# Designing a minibinder against TsaE

The target is the tRNA threonylcarbamoyladenosine biosynthesis protein TsaE.

Target sequence: MNYKIKTDSEEQTRAIARKIGERLVARDVILLEGDLGAGKTTFTKGLAEGLEIPQMVKSPTFTIVREYTKGRLPLYHMDVYRLEDADDDLGLEEYFQGSGVSVVEWAHFIAADLPKEYIRVTLKHVAEHVREMEVEPVGERYETLCSEVFGK

Starting binder sequence: QSEDERERRIRELEIAEEFLEFALELFRKQYIAHKKEMKKKGASKEAYKEFKKQYRREFRELVRLLQAIEEELEELQ

Backbone model:
Amino acid sequence: MNYKIKTDSEEQTRAIARKIGERLVARDVILLEGDLGAGKTTFTKGLAEGLEIPQMVKSPTFTIVREYTKGRLPLYHMDVYRLEDADDDLGLEEYFQGSGVSVVEWAHFIAADLPKEYIRVTLKHVAEHVREMEVEPVGERYETLCSEVFGK
Amino acid sequence: QSEDERERRIRELEIAEEFLEFALELFRKQYIAHKKEMKKKGASKEAYKEFKKQYRREFRELVRLLQAIEEELEELQ
Repeated sequence: MNYKIKTDSEEQTRAIARKIGERLVARDVILLEGDLGAGKTTFTKGLAEGLEIPQMVKSPTFTIVREYTKGRLPLYHMDVYRLEDADDDLGLEEYFQGSGVSVVEWAHFIAADLPKEYIRVTLKHVAEHVREMEVEPVGERYETLCSEVFGK
Repeated sequence: QSEDERERRIRELEIAEEFLEFALELFRKQYIAHKKEMKKKGASKEAYKEFKKQYRREFRELVRLLQAIEEELEELQ
């Protein structure tokens, strides 16, 4: 079951992400999709708040991965956009099997190496300060998590 | 502690950051090229696993070093 949510501010996007982040456990995987300016960094900041990470969250640049280890769980923030060979695994799967939570931007470039279960979050720019968020839980754990965040 | 020492440290970190970014990009390209060569030569599953393990260890060390540099730059600026 997919959830569609419209947000009217960065704060609303971050608040939703924080509720998700508060419920994450080790080895949880979030796939984060959207064009530049769609709110991906805002969403990731919200997740980090829910994980109690005090560091400033930045999108990875040349590193492909940023690690944040000062919160309740490690957060591994990945951006695979710069990969030229979409069917190659660069060894990033070790993060999925580790002790933290993984957030993966542009995950379709590594689709064959992704875990079978995850939350897919797609962000779209609608208007100034208005975004649309589609949340797709894949797997029983993530269906339960999303039902707690979005359902009653 | 002095302003001159702070400015010198910032410049040193910026130079190191630039160098490491270039090295990381080169390292990734070498990994991809070597992986393709192993695939063409029919490398065993065990050789492939060992190659990935070694690469992952080195890659992760570079990532952590670069991130530590960026964090120190943020504290100094």

Every structure here is computed, and every binding outcome is judged from those structures rather than measured.

## 1. K35Y/R56K/E74M

The starting binder, the running best for now, has no reliable placement on TsaE, so its K35 (helix 1), R56 and E74 (helix 2) have no assignable partners. What is the expected affinity change for K35Y/R56K/E74M?

Prediction: A decrease. This mutant cannot be placed either, so contacts offer no explanation. The starting design stays.

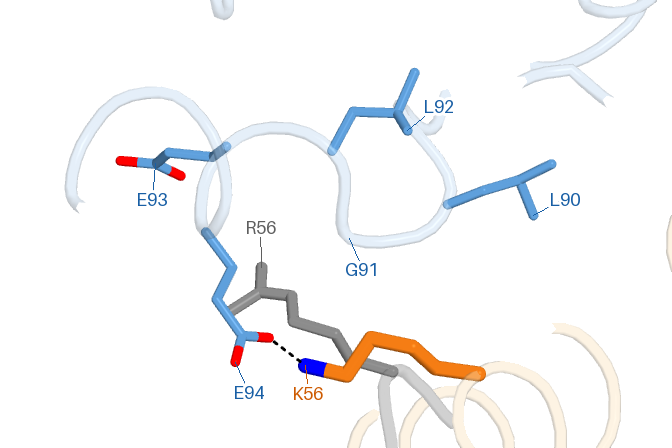
Binder change R56K near target L90, E93 and E94, with the old side chain gray, the new one orange and target residues blue. The close-ups each come from a single predicted structure, whose polar contacts are dashed; a bond that most other predictions lack is treated as absent in the text.

## 2. R64K/E70L

Binder R64 and E70 lie on helix 2, also without defined partners. Does R64K/E70L lose predicted affinity?

Prediction: Yes, affinity is lost. There is still no dependable complex to show why, and both changes are dropped.

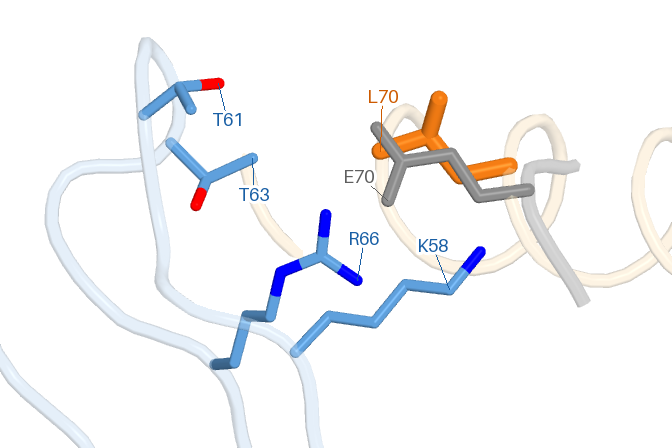
Binder change E70L near target K58, T63 and R66.

## 3. R28H/Q67G

Neither binder R28 (helix 1) nor Q67 (helix 2) has established contacts. Is R28H/Q67G a help, a hindrance or neither for modelled binding?

Prediction: A large help, and this becomes the running best. The binder now has a defined position, with H28 against target L83 and G67 grazing target E67. Smaller side chains may let the helices approach the target, though neither change is tested alone.

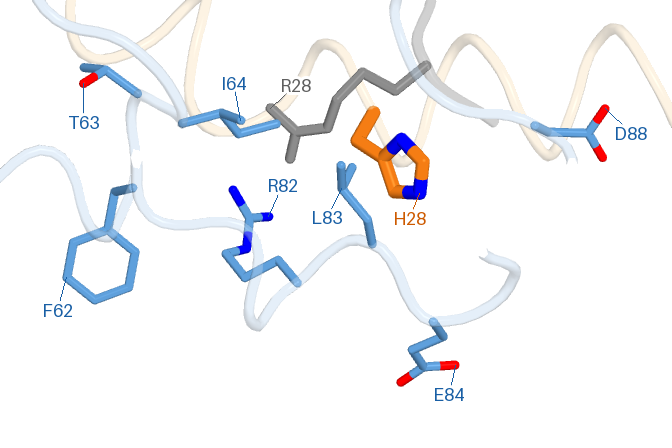
Binder change R28H near target T63, I64 and L83.

## 4. F27V/F59Y/V63P

On helix 2, binder F59 rests against target I64, V65 and L90, and binder V63 meets target V65. F27 on helix 1 has no consistent partner. Is F27V/F59Y/V63P worth making?

Prediction: Probably not; binding is expected to fall sharply. The binder loses its defined position. Proline may disrupt helix 2, and tyrosine's hydroxyl may suit the hydrophobic patch poorly.

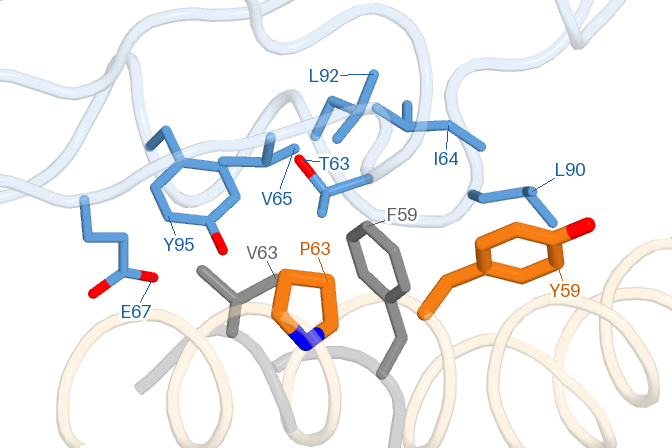
Binder changes F59Y/V63P near target I64, V65 and L90.

## 5. R56H/F59V

Binder R56 forms a salt bridge with target D89 and lies against target L90 and G91, while binder F59 covers the hydrophobic patch. How is affinity expected to change with R56H/F59V?

Prediction: A large decrease. No reliable complex remains. Histidine is shorter than arginine and mostly neutral, and valine offers less surface than phenylalanine, so either could remove an anchor.

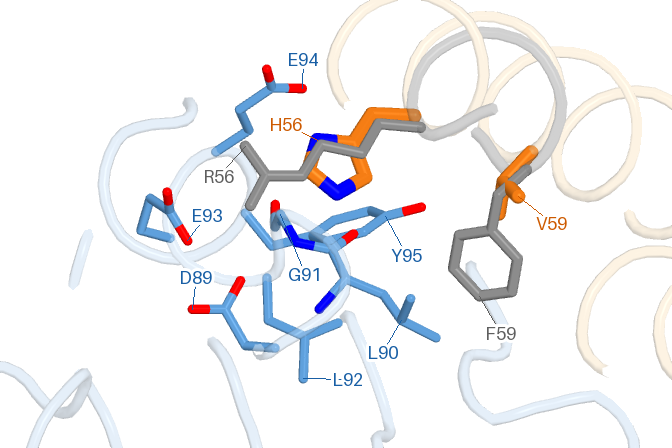
Binder changes R56H/F59V near target D89, L90 and G91.

## 6. Y31E/F59M/E71F

Binder Y31 (helix 1) brushes target D88, and binder F59 contacts target I64, V65 and L90. Binder E71 (helix 2) hydrogen-bonds to target T69 and leans on target K70. Does Y31E/F59M/E71F lose modelled affinity?

Prediction: Yes, a great deal. The binder's placement becomes uncertain. Repulsion between its E31 and the target's acidic D87–D89 loop is one possible cause, and loss of its F59 ring is another.

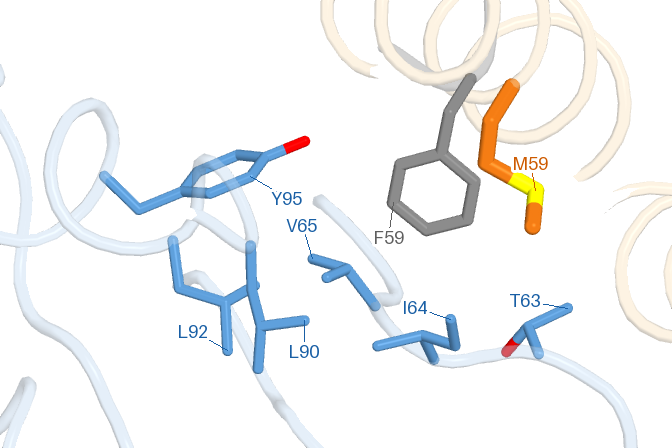
Binder change F59M near target I64, V65 and L90.

## 7. L66E/E70Q

On helix 2, binder L66 lightly contacts target T63 and R66, and binder E70 forms salt bridges with target K58 and R66. What is the verdict on L66E/E70Q: help, hindrance or neither?

Prediction: A hindrance. Binder E66 meets target T63 and pairs with target R66. Binder Q70 hydrogen-bonds to target K58 and touches R66, but its salt bridges are gone, as are those from binder E17 and E21 to the same residues. The new charge pair probably fails to compensate.

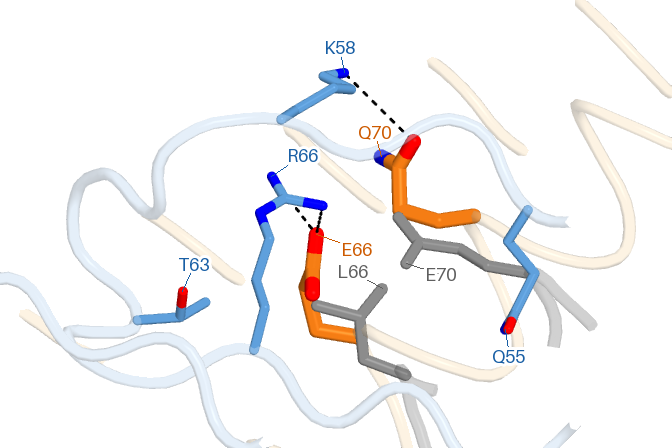
Binder changes L66E/E70Q near target K58, T63 and R66.

## 8. Y31T/L66T

Binder Y31 only skims target D88, as binder L66 does target T63 and R66. Would Y31T/L66T be worth it?

Prediction: Probably not; computed binding drops steeply. The complex is no longer well defined, which such light contacts hardly explain. Threonine's branched side chain may destabilize the helices.

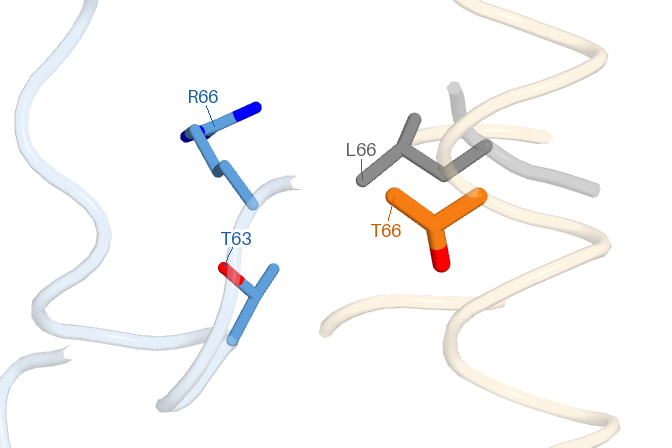
Binder change L66T near target T63 and R66.

## 9. Y31R/Y55T

Binder Y31 makes glancing contact with target D88, and Y55 on helix 2 has no steady partner. What affinity change is expected for Y31R/Y55T?

Prediction: An increase, and both changes join the running best. Binder R31 forms a salt bridge with target D87 and lies along target L90, while binder T55 meets target D89. Binder F27 and H28 also reach target L90, with H28 leaving target L83. A positive charge plausibly suits this acidic loop, though T55 may share the credit.

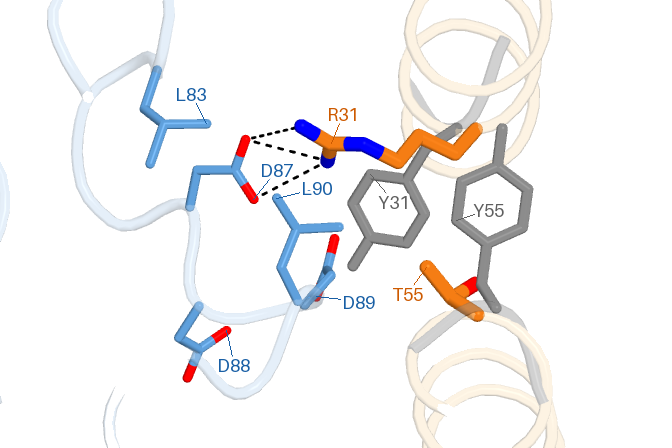
Binder changes Y31R/Y55T near target D87, D89 and L90.

## 10. E14L/E21M/E71A

On helix 1, binder E14 has no regular partner, while E21 touches target F62 and pairs with target R66. Binder E71 hydrogen-bonds to target T69 and contacts target K70. Does E14L/E21M/E71A lose predicted affinity?

Prediction: No, it gains affinity and becomes the running best. Binder M21 nestles against target F62, T63 and R66, binder A71 keeps only the target K70 contact, and binder L14 stays unengaged. Methionine's nonpolar contact may help, as may carrying less negative charge toward a site rich in acids.

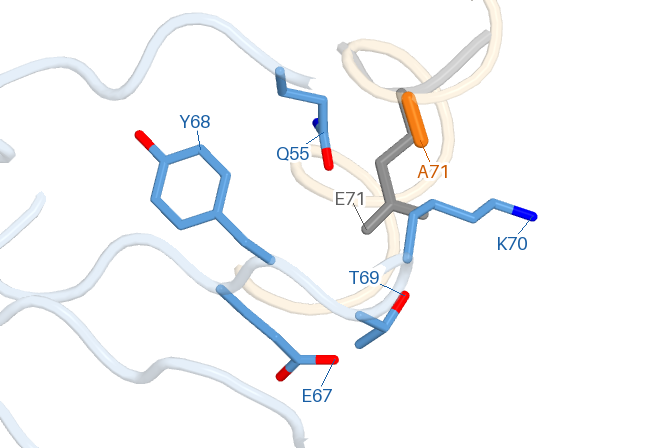
Binder change E71A near target T69 and K70.

## 11. R31K/K35R/R60A

Binder R31 and K35 form salt bridges with target D87 and D89, respectively. Binder R60 (helix 2) pairs with target E94, touches target Y95 and hydrogen-bonds to the target's G91 backbone. Does R31K/K35R/R60A help modelled binding, hinder it or do neither?

Prediction: It hinders greatly. Binder R35 bridges to target D87 and D89, but binder K31 and A60 merely graze target L90 and Y95, respectively. The added bridge apparently cannot replace what the original arginines supply.

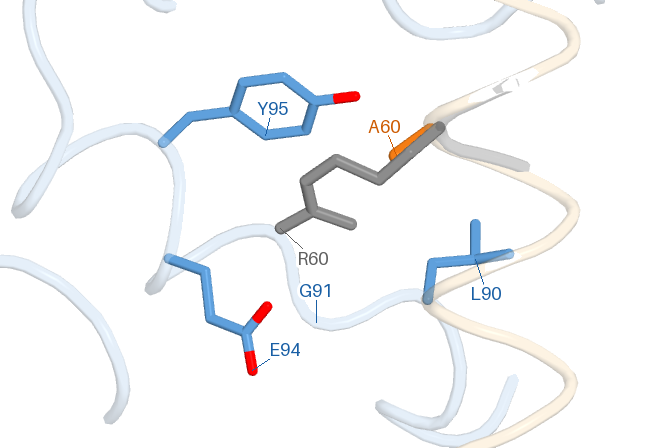
Binder change R60A near target G91, E94 and Y95.

## 12. E25V/E70D/E74D

Binder E25 (helix 1) rests on target F62, binder E70 pairs with target R66, and binder E74 contacts target Q55. Is E25V/E70D/E74D worthwhile?

Prediction: Probably not; binding is predicted to fall. Binder D70 pairs with target K58 and R66, and binder D74 adds a hydrogen bond to the target's M56 backbone. However, binder V25 scarcely reaches target F62, and binder M21 loses it. Poorer coverage of that ring may outweigh the polar gains.

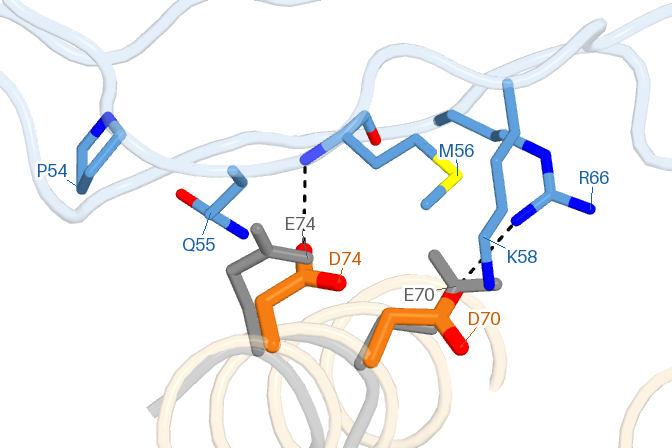
Binder changes E70D/E74D near target Q55, M56, K58 and R66.

## 13. F59Y/R60L

Binder F59 now sits against target V65 and L90, and binder R60 engages target G91, E94 and Y95. What is the expected effect of F59Y/R60L on affinity?

Prediction: A large decrease. Binder Y59 keeps those contacts and adds hydrogen bonds to the target backbone at T63 and V65, while binder H28 loses its own bond to target T63. Binder L60 retains only target Y95. The hydroxyl may displace the histidine's bond, and losing arginine's polar contacts probably costs too.

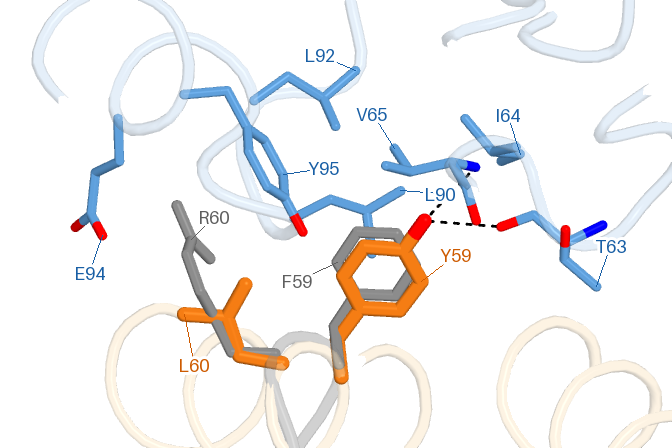
Binder changes F59Y/R60L near target T63, V65, E94 and Y95.

## 14. R31N/E74D

Binder R31 engages target D87 and L90, and binder E74 touches target Q55. Does R31N/E74D lose computed affinity?

Prediction: Yes, by a wide margin. Binder N31 has no lasting contact, and binder D74 bonds to the target's M56 backbone. Binder H28 also loses its hydrogen bond to target T63 and its contact with target L90. The likeliest cause is that short, neutral asparagine cannot hold the acidic loop.

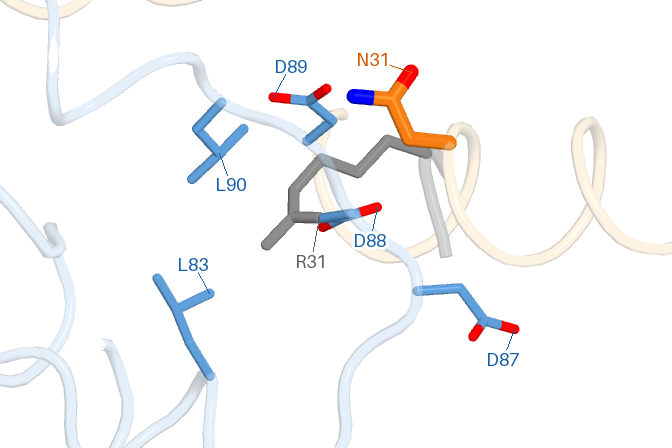
Binder change R31N near target D87, D89 and L90.

## 15. E17A/F59Y

Binder E17 (helix 1) just reaches target K58, and binder F59 lies against target V65 and L90. Is E17A/F59Y a help, a hindrance or neither?

Prediction: A severe hindrance. The binder cannot be reliably placed. Every mutant containing F59Y fares far worse, which suggests the hydroxyl is unwelcome, although other changes always accompany it.

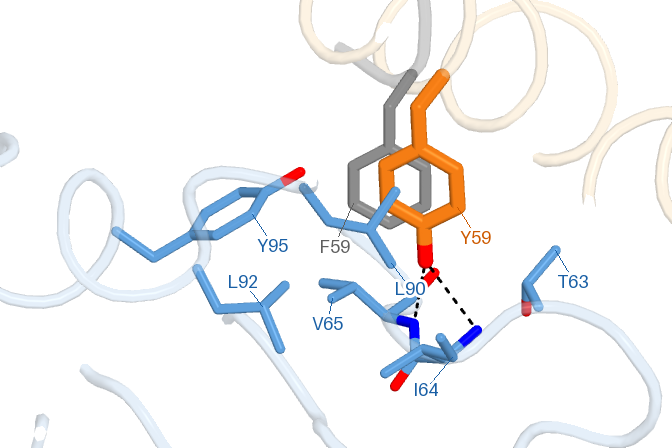
Binder change F59Y near target T63, V65 and L90.

## 16. E25V/R31N/E74D

Binder E25 meets target F62, binder R31 holds target D87 and L90, and binder E74 meets target Q55. Is the combination E25V/R31N/E74D worth making?

Prediction: Probably not; a large loss of binding is expected. Binder V25 keeps target F62 and binder D74 bonds to the target's M56 backbone, but binder N31 is again idle. Binder F27 leaves target L90, and binder H28 loses its bond to target T63. As in mutant 14, the missing arginine is the main suspect.

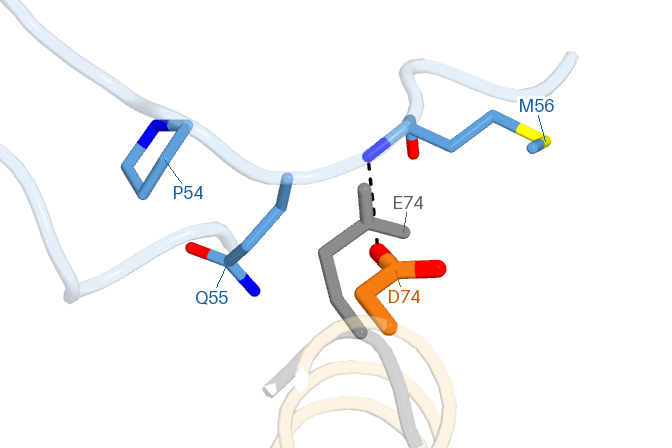
Binder change E74D near target P54, Q55 and M56.

## 17. E25Q/R31E

Binder E25 contacts target F62, while binder R31 pairs with target D87 and rests on target L90. What affinity change is expected from E25Q/R31E?

Prediction: A large decrease. Binder Q25 stays on target F62. Binder E31 hydrogen-bonds to the target's D89 backbone but sits close to that residue's negative charge, and binder H28 again loses its bond to target T63. Trading a salt bridge for repulsion probably explains much of the drop.

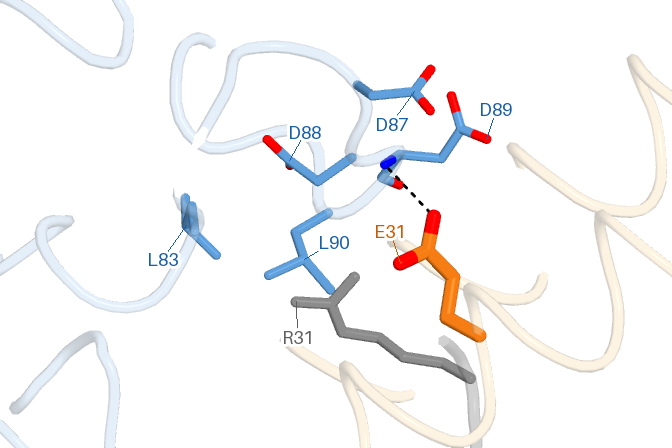
Binder change R31E near target D87, D88 and D89.

## What the target wants

The best design overall is mutant 10, which carries R28H/Q67G, Y31R/Y55T and E14L/E21M/E71A. Its interface is confidently modelled, and it is predicted to bind far better than the start.

Final binder sequence: QSEDERERRIRELLIAEEFLMFALELFHKQRIAHKKEMKKKGASKEAYKEFKKQTRREFRELVRLLGAIEAELEELQ

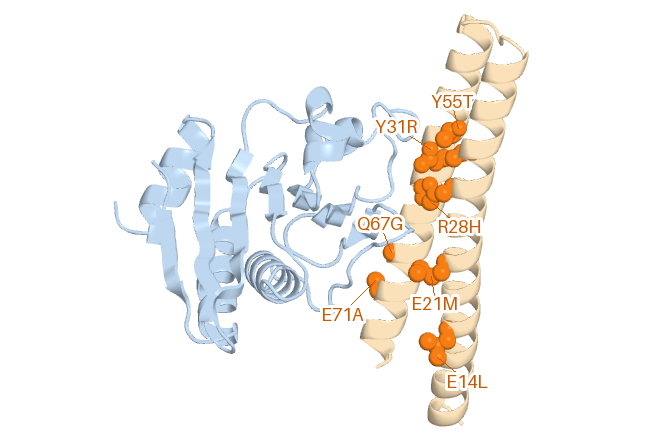
The final complex, with the target pale blue, the binder pale orange and side chains that differ from the start as orange spheres.

Because changes always come in groups, preferences at single positions are inferences. The predictions favor positive side chains facing the target's acidic stretch from D87 to E94. Binder R31 pairs with target D87, binder K35 with target D89, binder K52 with target D88, binder R56 with target E93 and E94, and binder R60 with target E94. Arginine seems especially suited to binder positions 31, 56 and 60, where it offers both charge and a long surface for contact.

In the middle, the predictions favor nonpolar binder residues: F59 and V63 against target V65, F27 and F59 against target L90, and M21 against target F62 and T63. Binder H28 adds a hydrogen bond to the target's T63 backbone, and small residues at binder positions 55, 67 and 71 accompany the gains. The target's basic R66 and K70 are met by acids, binder E70 and E75.

The predictions argue against shortening those arginines or reversing the charge at binder position 31, replacing binder F59 with tyrosine, valine or methionine, neutralizing binder E70, and putting proline into helix 2. An added hydrogen bond or salt bridge is no assurance of better predicted binding when it comes at the expense of existing contacts.